The target is a YlxR domain-containing protein from Nannocystaceae, possibly just one domain of it.

Target sequence: MPERTCIGCRVTRDPGGLLRFRRSVDGYIVPATSARTSVGRSAYLCPSYACFQQARKRRAFSRSFAKSGAIHLDPRNDDVWARLWSVTLRDLRGAVERIPTRHPRRRGLEQLLFELSSQPAAPREAVPERSTGTTPASHETAASRQDAPKGEAHHG

Starting binder: QKEAIRKLKRQLAKLRDMKEVVREYFSDDDELKDLLYNIKIITKIIIHQMKQKLKKMKKKKKKQ

This is the structural model for those sequences.
């Protein structure tokens, strides 16, 4: 398999170490299996929240799927990473509950899923960084407001 | 930090157990494929976390 490039950090590496995403017909970003869906473009991402954040900042999912259509991705509320984590664990938990109650491995698997569910979908040190791309002081004299807004809005 | 890596290794071993169990009890091809894929997703995330912790340990060692 040829190497693939992470859409977040843009490092190229073996695809076996990357998460693969596809776009559903409804425009949601979903994890891809090897042949689960018959058509569609794939986007690759390091299995790291930091790379997901970079991809969000750069709107990389939208660019990757531009020919496929619009994407349901809300930067405020619809976190693809958290959704991937919670849905995946929910499905696995449901599967474990269908194993015979007395199976010797069932309790260990339940404990595993409880432990994983107790970890945040985003690592604790993954605080949103201030991005570049703040606008300089506005040319339109936005400071003409009555509230005399200070407009210390010269972010970098 | 060694403790965190041991936890991640234990989690990986249990994910391996889960693969064996789902193959044993789920015979529907589509359902099995979905479960195995979900296990793979979690596995890749855990492996990446472990590799990052090991990389930080090597970096600290080199800076000395």

All structures here are computed, and every effect on binding comes from a calculated score rather than an experiment.

The first mutant carries Q49->R in the binder's second helix, where the glutamine only grazes target Q119. Predicted affinity rises, and this mutant becomes the running best. The arginine lies against target W85 and hydrogen-bonds to the backbone of A121. Its longer side chain probably helps by offering both a surface for the aromatic ring and a donor that reaches the loop.

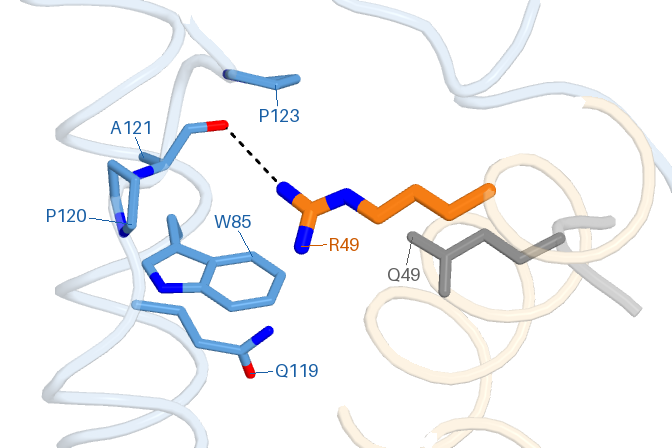
Q49->R near target W85, Q119 and A121, with the old side chain gray, the new one orange and target residues blue. Dashes in these pictures mark polar contacts in a single prediction; a bond that most other predictions lack is treated as absent in the text.

I41->V and I45->T come together in helix 2. Binder I41 rests on target T33, L84 and T88, and I45 on W81 and W85. Predicted affinity falls sharply. The valine meets target L19 and P47 instead, while the threonine only skims P47, Y49 and W81. Smaller side chains, one of them polar, probably cover this hydrophobic patch poorly, though the cost cannot be divided between them.

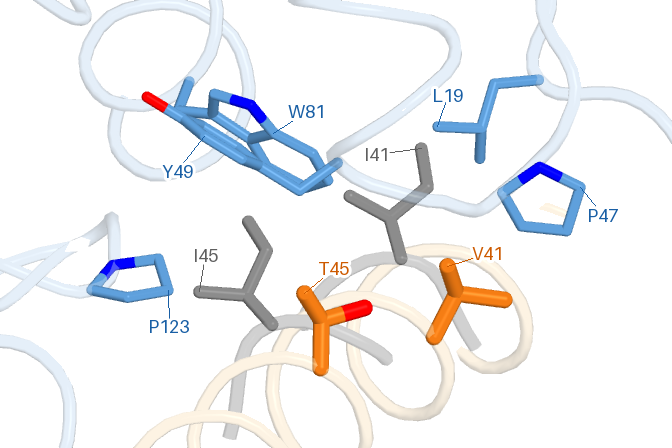
I41->V and I45->T near target L19, P47 and W81, with the old binder laid onto the new pose.

The next mutant pairs Y25->S with D34->W. Binder Y25, in helix 1, leans on target P100 and H103; D34, in helix 2, hydrogen-bonds to S34 and forms a salt bridge with R36. This is expected to be a weaker binder. The serine hardly reaches target I99, and the tryptophan spreads over A32, T33 and S34, with a hydrogen bond to D91. That new surface apparently fails to repay the lost ring contacts and salt bridge, but either mutation could be responsible.

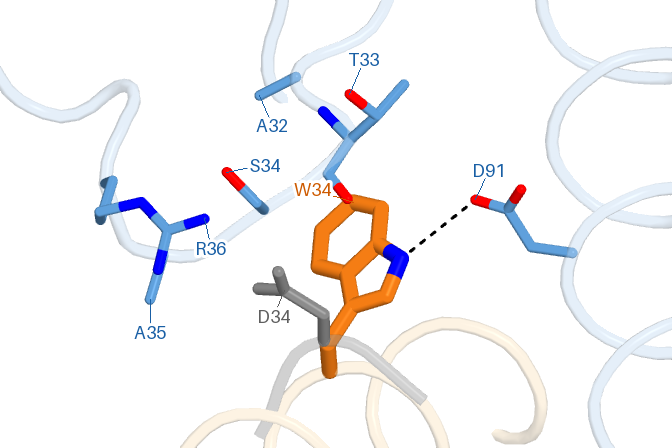
D34->W beside target A32, T33, S34, R36 and D91.

V21->W and Y25->N both alter helix 1, where V21 nestles among target I99, R105 and L109, and Y25 covers P100 and H103. Together they are predicted to diminish binding greatly. The tryptophan keeps I99 and R105 but loses L109, and the asparagine holds no lasting contact. A large ring may fit badly where valine sat, although the loss at binder position 25 could matter as much.

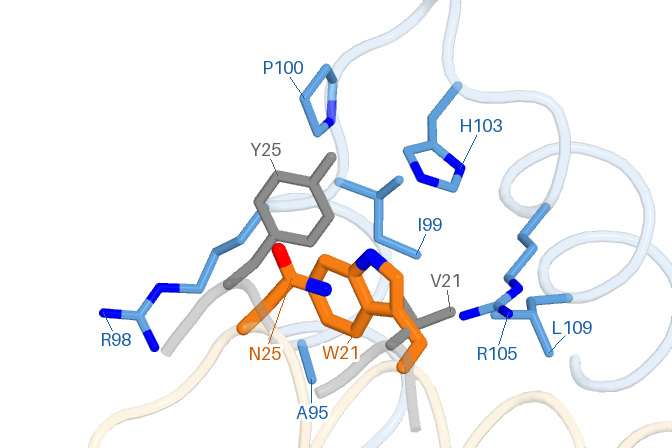
V21->W and Y25->N near target I99, P100, H103, R105 and L109.

K33->I replaces a helix 2 lysine that has no stable contact with the target. By the model, the mutant is far less likely to bind. It cannot be placed on the target with confidence, and the contacts do not explain why. A residue can evidently matter to the prediction without holding the target itself.

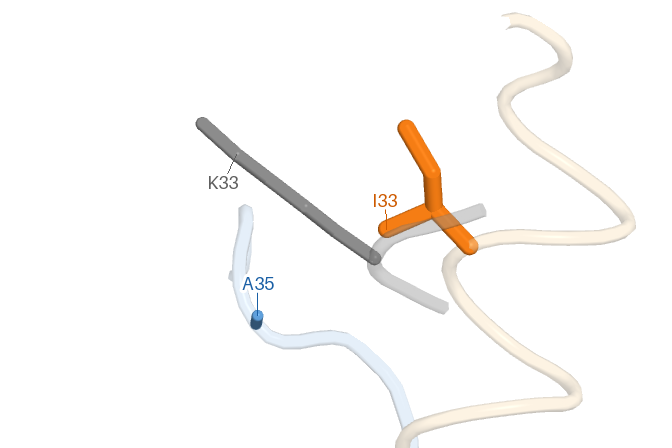
K33->I near target A35, with the mutant laid onto the earlier design's pose.

E24->Q removes a charge from a helix 1 residue that just brushes target H103. Predicted affinity is essentially unchanged, so the running best stays. The glutamine brushes H103 in the same way, suggesting that the charge does little at this edge.

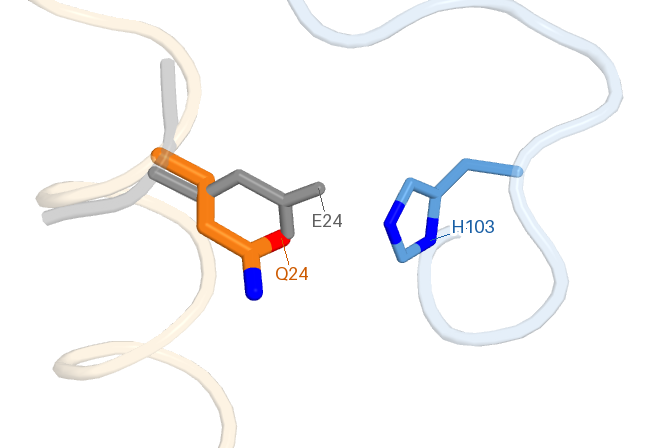
E24->Q beside target H103.

I41->L keeps the size of the binder side chain that sits on target T33, L84 and T88, but moves its branch point. The mutant is inferior by the score. Leucine retains L84 and picks up L19, while letting go of both threonines. Valine lost those contacts too, so isoleucine's shape seems to matter as well as its hydrophobicity.

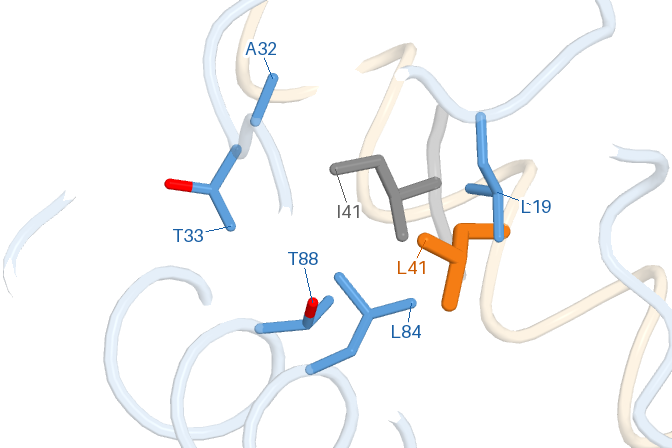
I41->L among target L19, T33, L84 and T88.

In D30->L, the helix 2 aspartate being replaced touches target R36 and hydrogen-bonds to it through the binder backbone. Binding is predicted to stay about level, and the mutation is not kept. The leucine has no persistent target contact, so the original interaction probably contributes little.

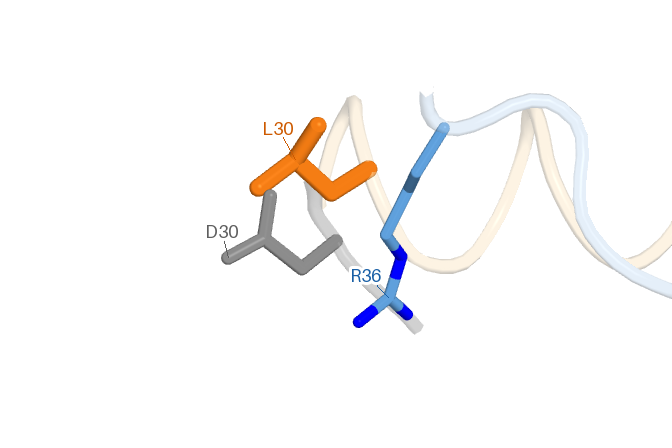
D30->L beside target R36.

K7->M and Q11->N change the early part of helix 1. Binder K7 lies against target E115, while Q11 touches L112 and hydrogen-bonds to E115. The pair is expected to give a much weaker binder. The pose shifts, leaving the methionine on target Q119 and the asparagine on L116. Losing both links to E115 may unseat the helix, but neither mutation is tested alone.

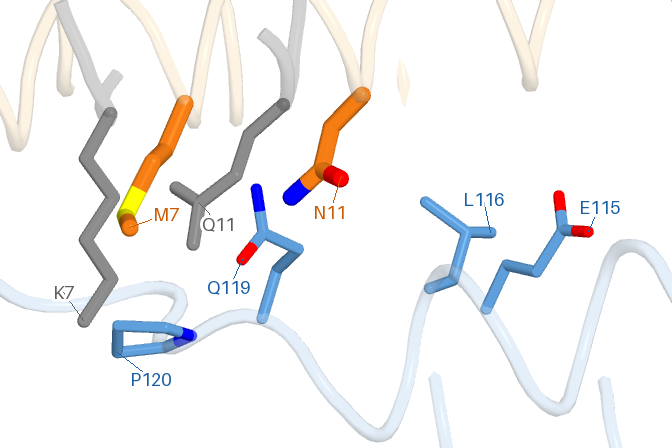
K7->M and Q11->N near target E115, L116 and Q119, with the old binder laid onto the new pose.

M18->Q arrives with K33->R. Binder M18 reaches from helix 1 to target L92, L109 and L113, whereas K33 has no regular partner. Predicted affinity falls a long way. The glutamine retains only L109, the arginine finds no partner either, and binder V21 slips off L109. A polar amide is plausibly a poor match for a cluster of leucines, though position 33 has already proved sensitive and may share the blame.

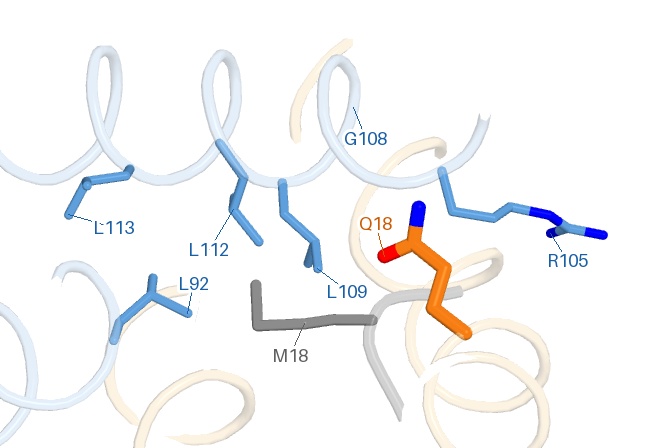
M18->Q among target L92, L109 and L113.

Another mutant combines M18->I, at the same leucine cluster, with E24->A, at the glancing contact with target H103. It is far inferior by the score. The isoleucine meets target L92 and L109 but misses L113, and the alanine makes no steady contact. Binder N38 and I42 also lose L92 and L89, respectively. Since glutamine was tolerated at position 24, the loss of methionine's long, flexible reach is the likelier cause, though this pair cannot prove it.

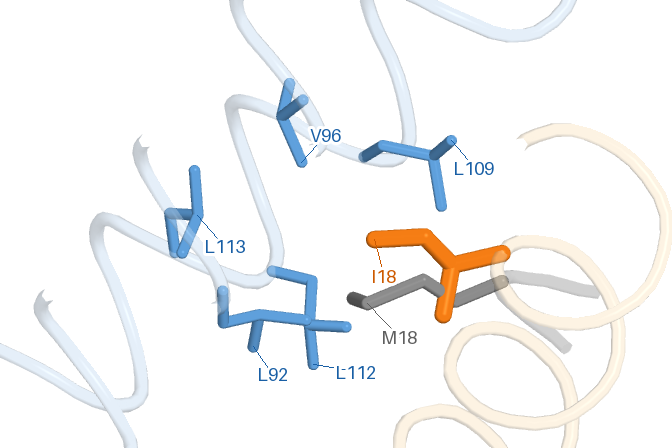
M18->I among target L92, L109 and L113.

K7->R is combined with N38->K. Binder K7 rests against target E115, and N38, in helix 2, against T88 and L92. These mutations are predicted to boost binding, and both join R49 in the running best. The new lysine keeps T88 and L92 and adds a salt bridge to target D91, while the arginine only grazes E115 and Q119. Lysine seems well suited here, with a hydrocarbon stem for the leucine and a charged tip for the aspartate. That is the more visible explanation, but no mutant separates the two changes.

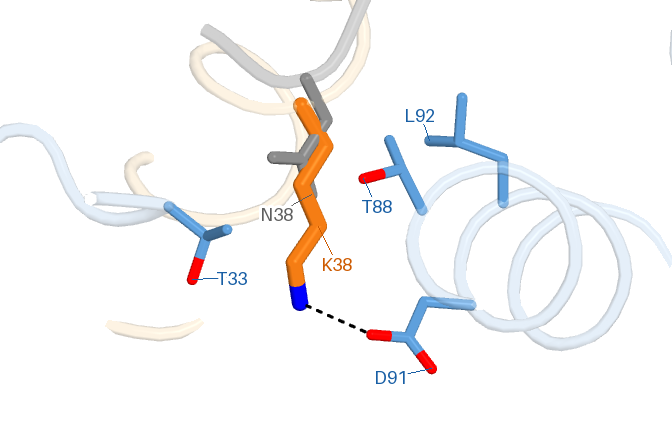
N38->K beside target T88, D91 and L92.

H48->N alters a helix 2 residue lying over target P47 and S48. The mutant is about as likely to bind, by the model, and is set aside. Asparagine preserves both contacts, so the histidine ring appears dispensable.

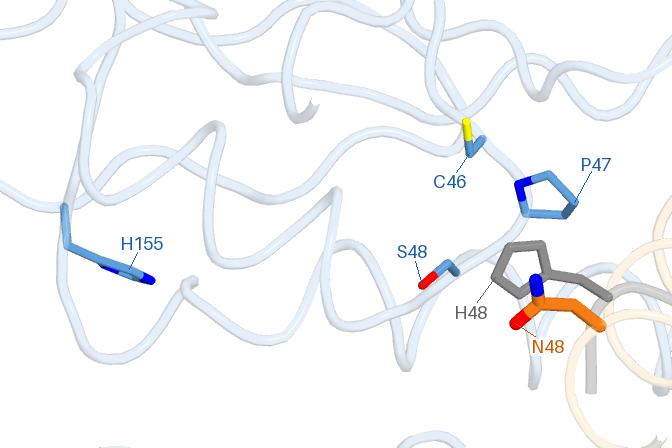
H48->N beside target P47 and S48.

K53->R swaps one positive side chain for another farther along helix 2, where the lysine has no sustained target contact. Predicted affinity holds steady, and the lysine stays. The arginine likewise remains unengaged, as might be expected of a conservative change outside the interface.

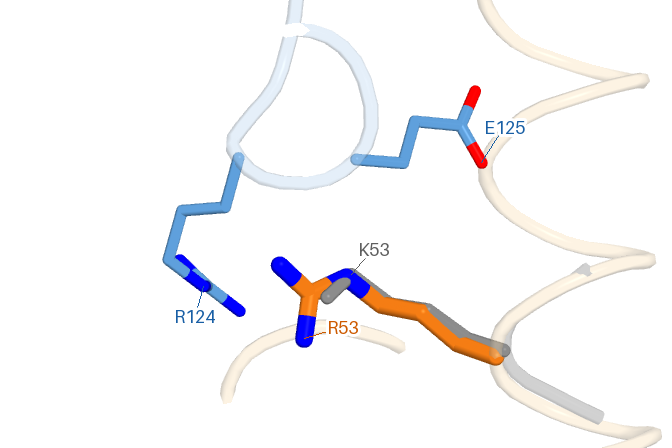
K53->R near target R124 and E125.

Y25->E, this time a lone mutation, replaces the binder ring that lies on target P100 and H103. The mutant is on a par by the score and is not carried forward. Glutamate maintains both contacts, which the shorter serine and asparagine did not. Reach may therefore count for more than aromaticity, although those earlier mutants each carried a second change.

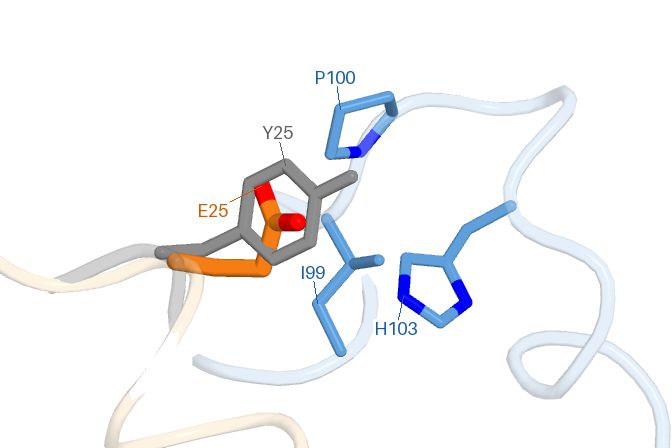
Y25->E beside target P100 and H103.

K56->W changes a lysine late in helix 2 that forms a salt bridge with target E125. The result is expected to be neither a stronger nor a weaker binder, so K56 remains. The tryptophan settles against target V127 and P128. Either the new contacts offset the lost ion pair, or this outlying site matters little.

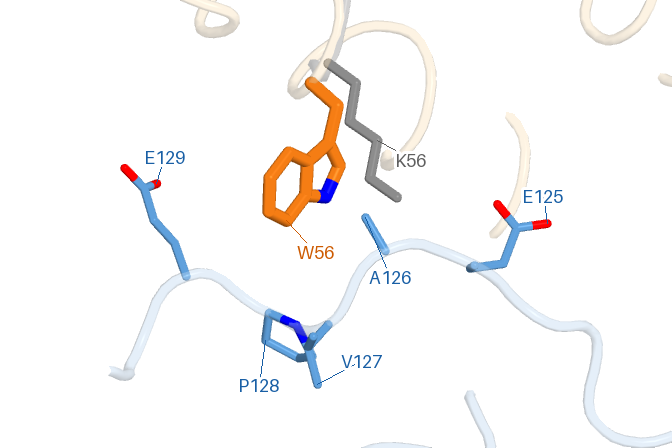
K56->W near target E125, V127 and P128.

Q11->T and E31->W affect different helices. In the running best, Q11 lies along target L112, E115 and L116, and E31 forms a salt bridge with R98. Predicted affinity falls. The threonine scarcely reaches L112 and L116, while the tryptophan rests on A95 and R98 without a charge to pair with the arginine. Shortening position 11 may be costly, as the asparagine mutant also suggests, but the lost salt bridge is an equally plausible cause.

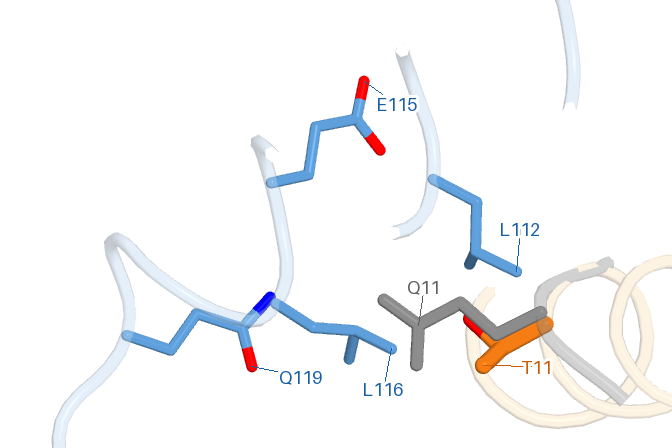
Q11->T beside target L112, E115 and L116.

I45->M replaces a binder residue now surrounded by target L19, P47, W81 and W85. It is predicted to leave binding much as it was, and the isoleucine is retained. Methionine gives up L19 and P47 but holds both tryptophans. Threonine did not hold them, which suggests that covering these rings is the position's main job.

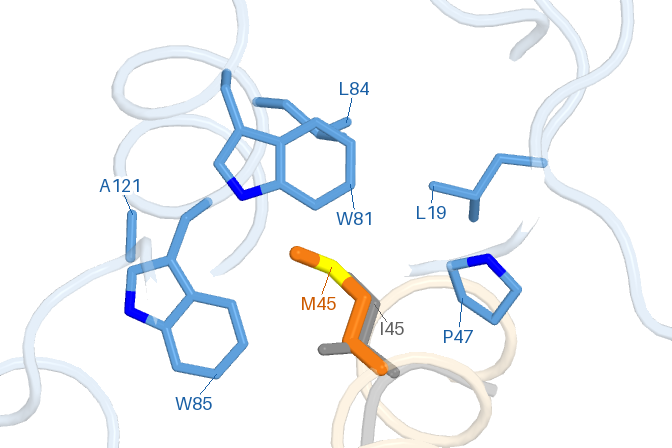
I45->M among target L19, P47, W81 and W85.

The best design overall carries K7->R, N38->K and Q49->R. It is expected to be a stronger binder than the starting design, and its interface is modelled with confidence.

Final binder: QKEAIRRLKRQLAKLRDMKEVVREYFSDDDELKDLLYKIKIITKIIIHRMKQKLKKMKKKKKKQ

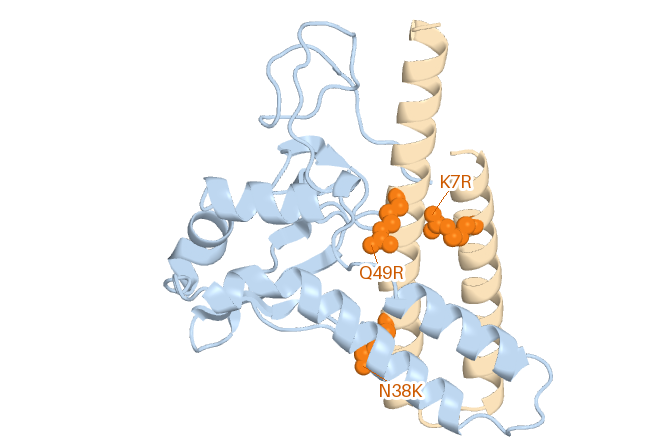
The whole final complex, with the target pale blue, the binder pale orange and the side chains that differ from the start as orange spheres.

The predictions favor a binder that covers this target's hydrophobic surface with closely fitting side chains. On helix 1, that means methionine at 18 for target L92, L109 and L113, and probably a compact valine at 21 for I99 and L109. On helix 2, it means isoleucine at 41 near target L84, and isoleucine or methionine at 45 for W81 and W85. Binder L35, I39 and I42 complete this surface, though they are untested.

Around that core, the model favors long polar or charged side chains. Arginine at binder position 49, reaching target W85 and the A121 backbone, has the clearest support. Lysine at 38 opposite target D91 comes next, with its credit shared with R7. Glutamine at 11 and a residue long enough at 25 to reach target P100 and H103 also appear worth keeping, while binder positions 24, 30, 48, 53 and 56 tolerate the substitutions tried.

The changes to avoid, by these predictions, are leucine at 41 and isoleucine at 33. Paired mutations also caution against shorter or more polar residues at 18, 41 and 45, shorter ones at 11, and tryptophan in place of V21, E31 or D34.